A tryptophan on a helix, with methionine, valine and leucine side chains nearby, marks the site considered here on a restriction endonuclease from Aureimonas. The binder is a 63-residue miniprotein with two helices and two short strands.

Target sequence: MTLSETLDTIIDGAHAANDQFLTLSGGASVGEYGIEPFVSSNIAMRLWKTMNAHKGEIPANQPELTKFAVTLETPFWEIADEAGSRRAGRPVARFSQGERVDVVVWNGDNRPIGVVEVKRDFSFPAMRKDIDRISHLLAKHGHSAGGSLKWGSIVGLRAVWGESPRAPETVLGDFVSKLESCDELSNMNFRERHRSQRLDHPNEYEGRKFWGFDAFAIIFRMKRA

Starting binder: MRLSKKLREIIFKEFFKFFSKPVFVPFPGKGKKRYVVTSEFFYKFEEFLAKIQEKLKEEEKKS

Predicted structure:
Amino acid sequence: MTLSETLDTIIDGAHAANDQFLTLSGGASVGEYGIEPFVSSNIAMRLWKTMNAHKGEIPANQPELTKFAVTLETPFWEIADEAGSRRAGRPVARFSQGERVDVVVWNGDNRPIGVVEVKRDFSFPAMRKDIDRISHLLAKHGHSAGGSLKWGSIVGLRAVWGESPRAPETVLGDFVSKLESCDELSNMNFRERHRSQRLDHPNEYEGRKFWGFDAFAIIFRMKRA
Amino acid sequence: MRLSKKLREIIFKEFFKFFSKPVFVPFPGKGKKRYVVTSEFFYKFEEFLAKIQEKLKEEEKKS
């Protein structure tokens, strides 16, 4: 899959989660309640389905190990260890042993190739640590370091509250502007997508209106020299 | 449509039950366990959705 196809699949997964939650709840948006593991599970399932649909039949005796595998809640140290880096087996202090990645994609050799982090918020300050973690993983465990990682993605869910909420294009544009201005991240290329869902009628809480959600995704890859 | 506090509690309770019992499938040659997305995971996820829908219908009958 291309980076654009991966990004579209991730966005589709976030929206599938909301579609399922609307049906399940009788009209409540997943964006209202911040159920991140429900969203990450839908993203993982969609990545798994899409990637394996392009690779033909999975062998009956080892279906999960001969095609792209997708995992949830994988520790950062395990990703580092399996990527085949120069620093195999020892977690970096910045990535404590308790920290986990929401979604990991693995190739047919059981090596991690991509990571996805999901958050209830989409602002550059709120997501800076996740971007730094992705940058570190790609720099230390990507191709230039003899590792297997190819890309990392962040996914932000923005709950849309208020009488006149900011347009998602403006929110994304501000985020991208800050990202492009950050010299520490200039070693990576990125692509972005957004898609919004709106309720037929807003959900009202104590004089506040909830209209739906915006899903934003940004996928990062190391620049070539 | 507003989700009542009671319905929210039902959904969150079932969600935590589903994710509190992870399904691990070891990769060959590694011995490590992960939450692996498989065809079985899809089946269990559909059971989870059906269970939540059943409980929500039961609560609607009480109201």

Every structure and effect described here is computed, and none has been confirmed by experiment. Each candidate is made from the best design so far, the incumbent, and replaces it only by improving on it.

With F27→M/F45→L in place, the binder is predicted to underperform the starting design. Binder F27 rests against target W106 and N110, and binder F45 against target F38 and M45. The candidate cannot be placed reliably on the target. Lost aromatic packing may be responsible, but neither change can be singled out.

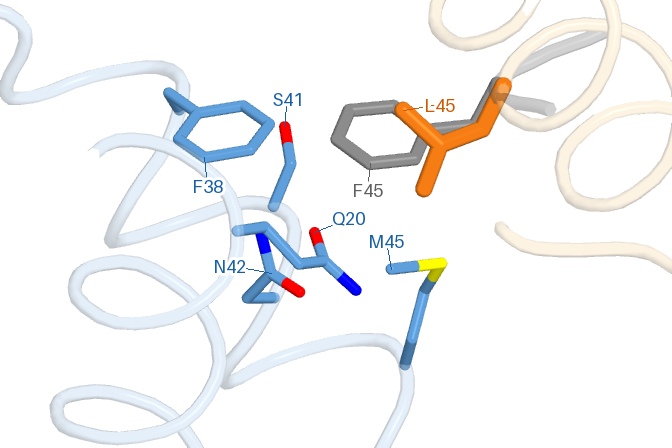
F45→L near target Q20, F38, S41, N42 and M45, with the old side chain gray, the new one orange and target residues blue. The close-ups each come from a single predicted structure, whose polar contacts are dashed; the text goes by what most predictions agree on, which may be fewer bonds.

Swapping in F41→W is expected to weaken binding. The phenylalanine, in the binder's second helix, lies against target M45 and L72. Tryptophan may be too bulky for that space, though the model offers no dependable pose in which to check.

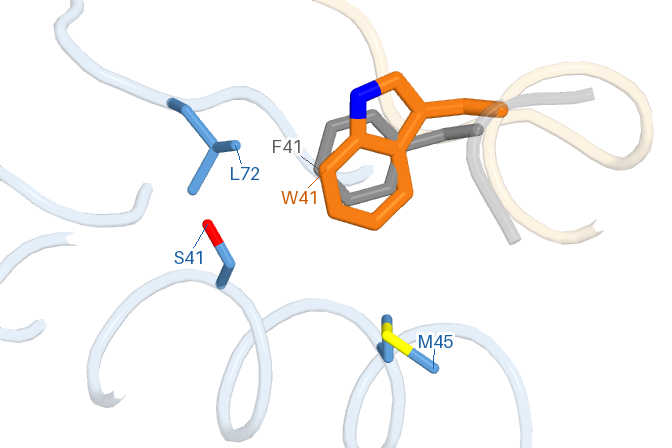
F41→W beside target S41, M45 and L72.

Y35→S/L49→Y appears detrimental to predicted binding. Binder Y35, in a loop, forms a backbone hydrogen bond with target L72 and leans on L72 and E73, while binder L49 meets target F38. The candidate's placement is uncertain, so the cost could come from either change.

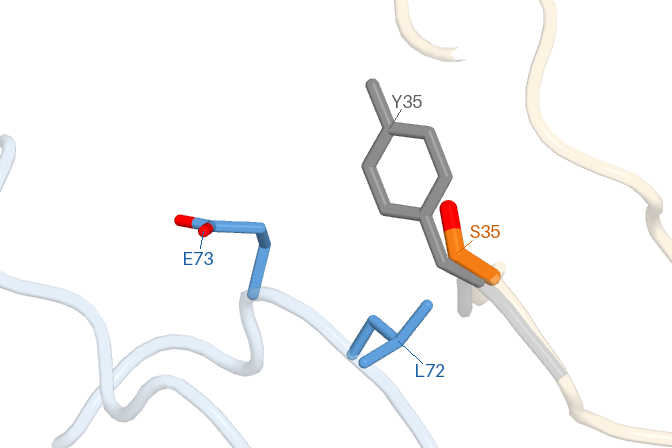
Y35→S beside target L72 and E73.

Set against the incumbent, the V37→I variant has superior computed binding, and the change is kept. Like valine, the isoleucine in this loop sits among target A44, M45, W48, V70 and L72, its backbone hydrogen-bonded to W48 and V70. With the partners unchanged, the extra carbon probably fills this hydrophobic pocket more completely.

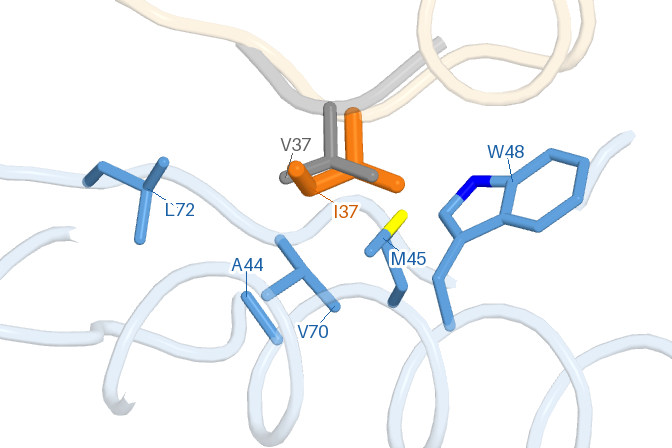
V37→I among target A44, M45, W48, V70 and L72.

Y35→I leaves the binder's modelled hold tighter and is carried forward. The backbone bond to target L72 survives, and isoleucine touches both L72 and E73, where the incumbent's tyrosine touches just L72. A beta-branched residue may favor the extended backbone needed to pair with this target strand.

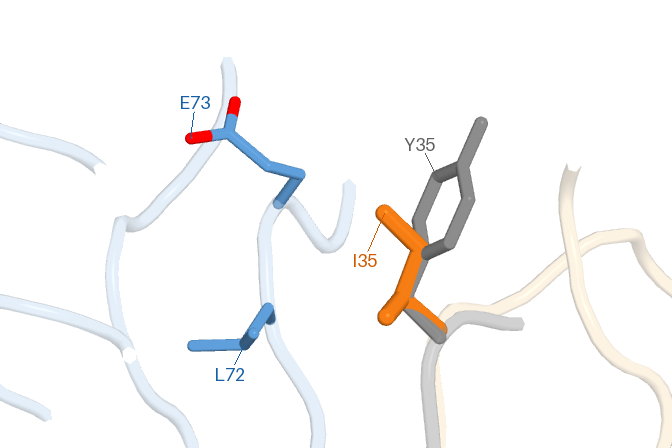
Y35→I beside target L72 and E73.

With Q53→R in place, the binder is predicted to match the incumbent, which stays. Glutamine, late in the second helix, only grazes target T23 and L24, and arginine grazes L24. So marginal a contact seems to offer little to gain or lose.

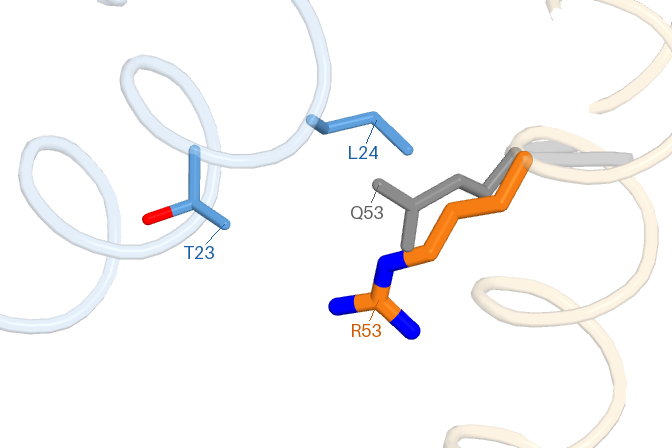
Q53→R near target T23 and L24.

Swapping in F12→N is expected to give an equally good binder, so F12 remains. Its ring, on the first helix, lies against target I35, which asparagine scarcely reaches. The contacts do not explain why losing this packing costs so little.

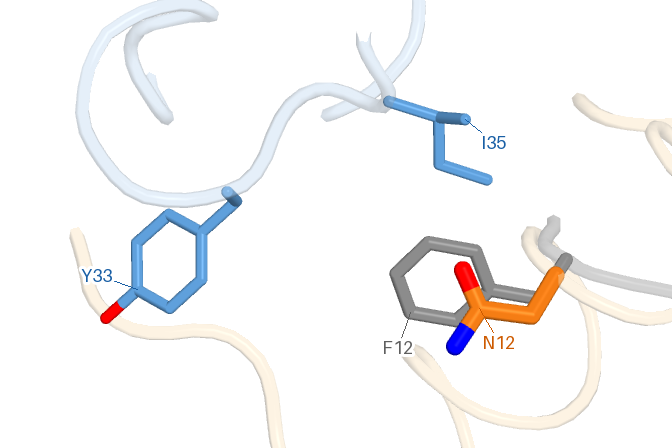
F12→N near target Y33 and I35.

M1→K/K30→S appears greatly beneficial to predicted binding, and both changes are adopted. Binder M1 lies on target G26 and G27, its backbone hydrogen-bonded to Y205, whereas lysine merely brushes G26 and Y33. Binder K30 forms salt bridges with target D81 and E82, which serine gives up.

These local losses do not account for the gain. Elsewhere, binder F12, F15 and F19 pick up target Y33, F21 and F38 respectively, suggesting that the first helix settles better. Neither change can be credited alone.

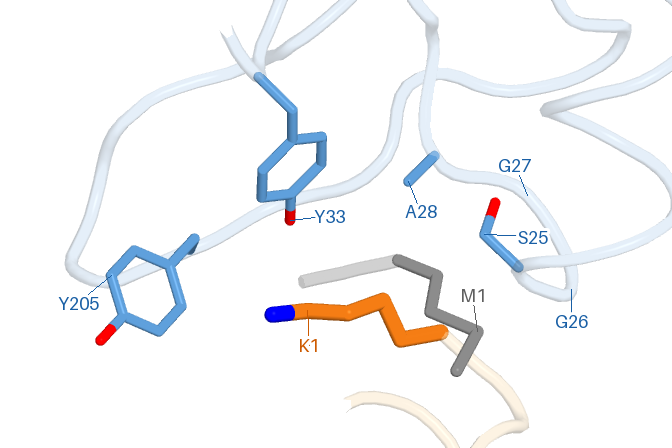
M1→K near target S25, G26, G27, A28, Y33 and Y205.

Against the new incumbent, the F12→Y variant has inferior computed binding. Tyrosine keeps target I35 but loses Y33, and binder F15 and F19 lose their newly gained aromatic partners. Since asparagine is tolerated in the earlier background, polarity alone is an unlikely cause; the longer, hydroxyl-tipped ring may nudge the helix.

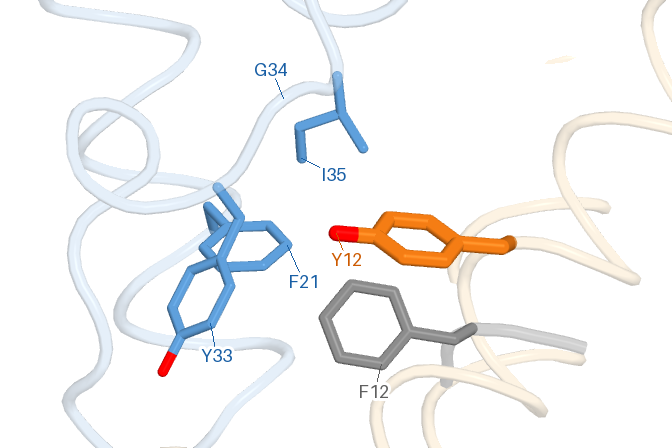
F12→Y near target F21, Y33, G34 and I35.

I11→M tightens the modelled hold and joins the incumbent. Isoleucine, on the first helix, contacts target F21 and S25; methionine keeps both and adds L24, plausibly through its longer, flexible reach. Binder R2 also gains hydrogen bonds to the backbone of target G26 and G27.

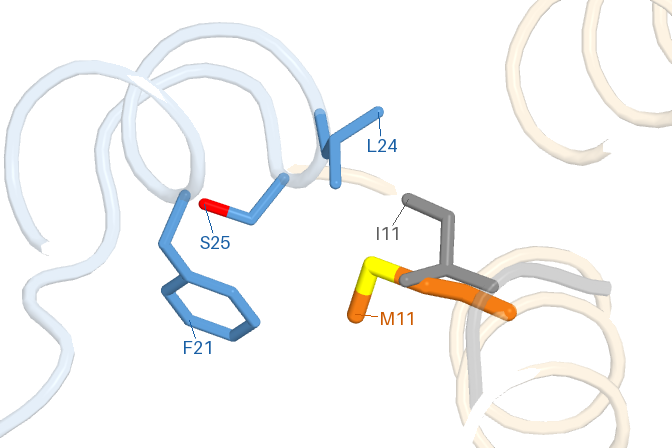
I11→M beside target F21, L24 and S25.

With K32→E in place, the binder is predicted to fall short of the incumbent. Lysine, on the second strand, lies against target E78. Glutamate brings a negative charge close to that same carboxylate, making repulsion the likely penalty.

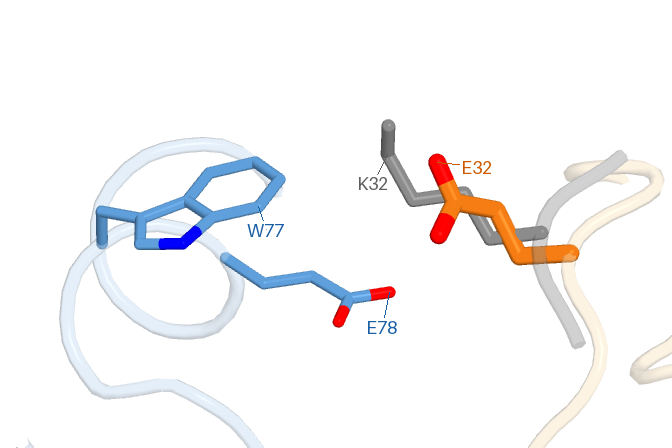
K32→E near target W77 and E78.

Swapping in F42→M leaves expected binding about the same, and the change is not kept. Both side chains reach from the second helix to target M45, W48 and K49. Hydrophobic bulk apparently suffices here, with or without a ring.

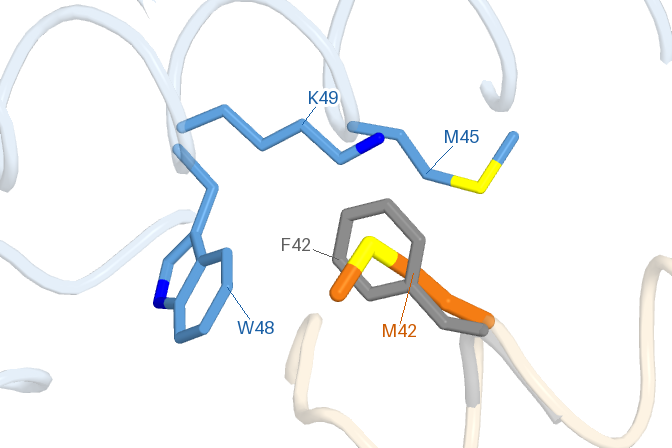
F42→M beside target M45, W48 and K49.

R34→K appears detrimental to predicted binding. Arginine, on the second strand, lies against target T71 and W106 and forms salt bridges with E78 and E82. Lysine retains T71 and E78 and picks up T74, but loses W106 and E82. Charge alone seems insufficient: the broad, flat guanidinium group can span acids while resting on an aromatic ring.

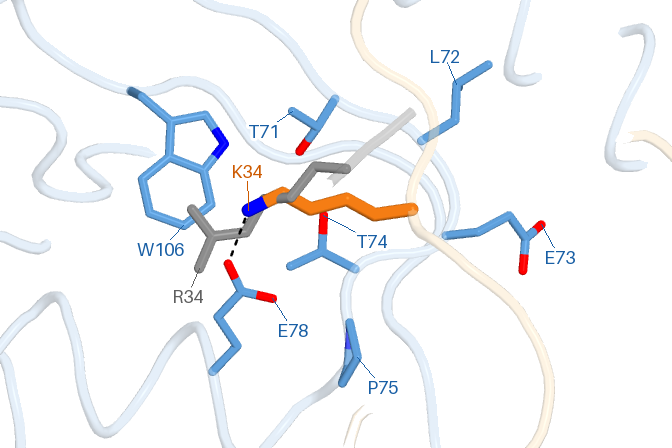
R34→K near target T71, T74, E78 and W106.

Set against the incumbent, the V36→S/I37→K variant has far inferior computed binding. Binder V36 touches target P63, and binder I37 fills the pocket by target W48. Neither replacement keeps a consistent contact, and the binder shifts position. The cost of burying a charge among hydrophobic residues is a plausible cause, although the serine may contribute.

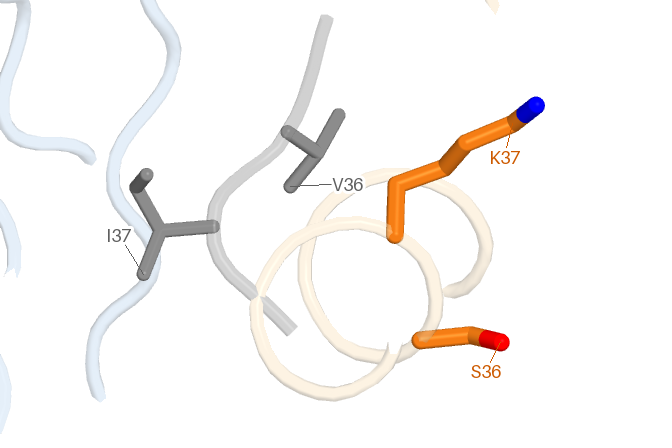
V36→S/I37→K, with the old binder overlaid on the new pose and no target residue near enough to draw.

P28→Y loosens the modelled hold. Proline, in the loop between the binder's strands, rests on target P63, whereas tyrosine only skims E64 and N110. New salt bridges from binder K32 to target D81 and E82 apparently fail to offset the loss of proline's packing or rigidity.

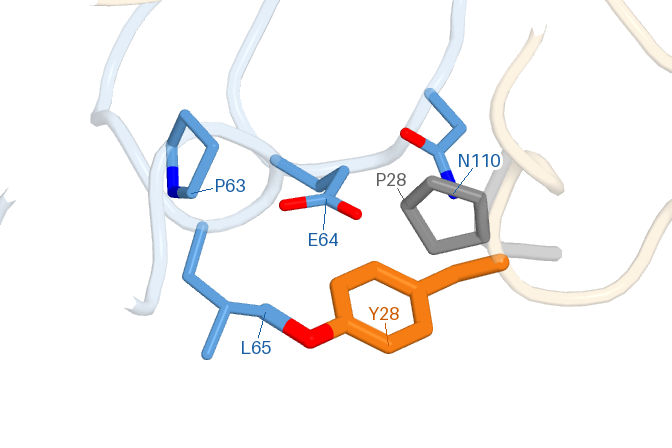
P28→Y near target P63, E64, L65 and N110.

With L56→E in place, the binder is predicted to fall far below the incumbent. Both side chains, late in the second helix, make only glancing contact with target L24, which does not explain so large an effect. Binder R2 also loses its hold on target G26 and W161 and its hydrogen bond to G27, so the charge may disturb the binder's own packing.

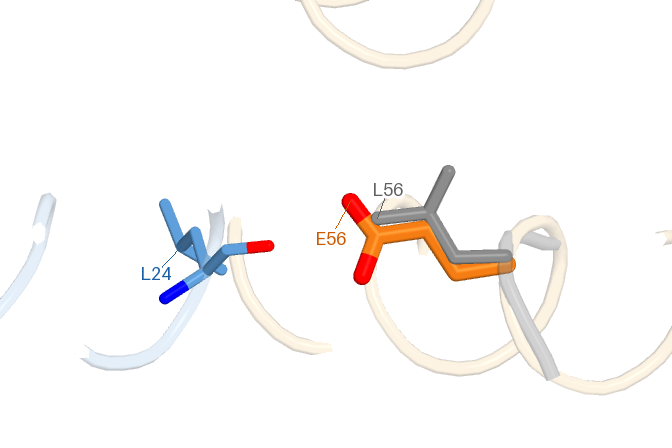
L56→E near target L24.

Swapping in P28→N/F45→Y is expected to give a much weaker binder. Asparagine loses the proline's contact with target P63. Binder F45 lies among target F38, S41, N42 and M45; tyrosine keeps F38 and M45 and hydrogen-bonds to Q20 and N42, while binder L49 parts from target Q20 and F38. New hydrogen bonds need not repay lost packing, though the blame cannot be divided between the changes.

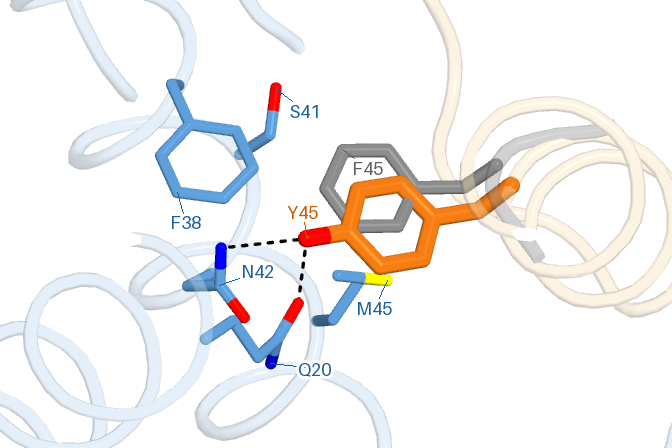
F45→Y among target Q20, F38, S41, N42 and M45.

The best design overall carries M1→K/I11→M/K30→S/Y35→I/V37→I. It is predicted to bind far better than the start, with a confidently modelled interface.

Final binder: KRLSKKLREIMFKEFFKFFSKPVFVPFPGSGKKRIVITSEFFYKFEEFLAKIQEKLKEEEKKS

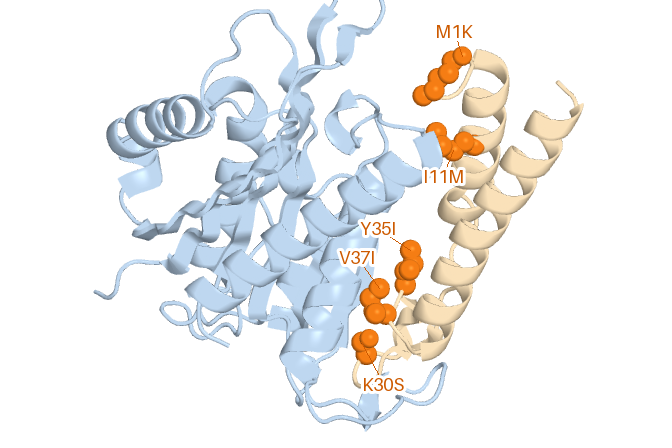
The final complex, with the target pale blue, the binder pale orange and side chains that differ from the start as orange spheres.

The predictions favor a binder whose loop pairs its backbone with target V70 and L72, using isoleucine at positions 35 and 37, the latter seated in the pocket by target W48. Beside this anchor, they favor binder R34 and K32 facing the acidic patch around target E78, and binder P28 against target P63.

The helices supply a hydrophobic surface. Binder M11, F15 and F19 cover the region around target F21, L24 and F38, while binder F41, F42 and F45 surround target M45. Position 42 accepts methionine, and position 53 accepts arginine. Binder K1 and S30 are favored as a pair.

The predictions argue against glutamate at binder positions 32 and 56, lysine at 34, tryptophan at 41, tyrosine at 12 or 28, and polar or charged residues together at 36 and 37.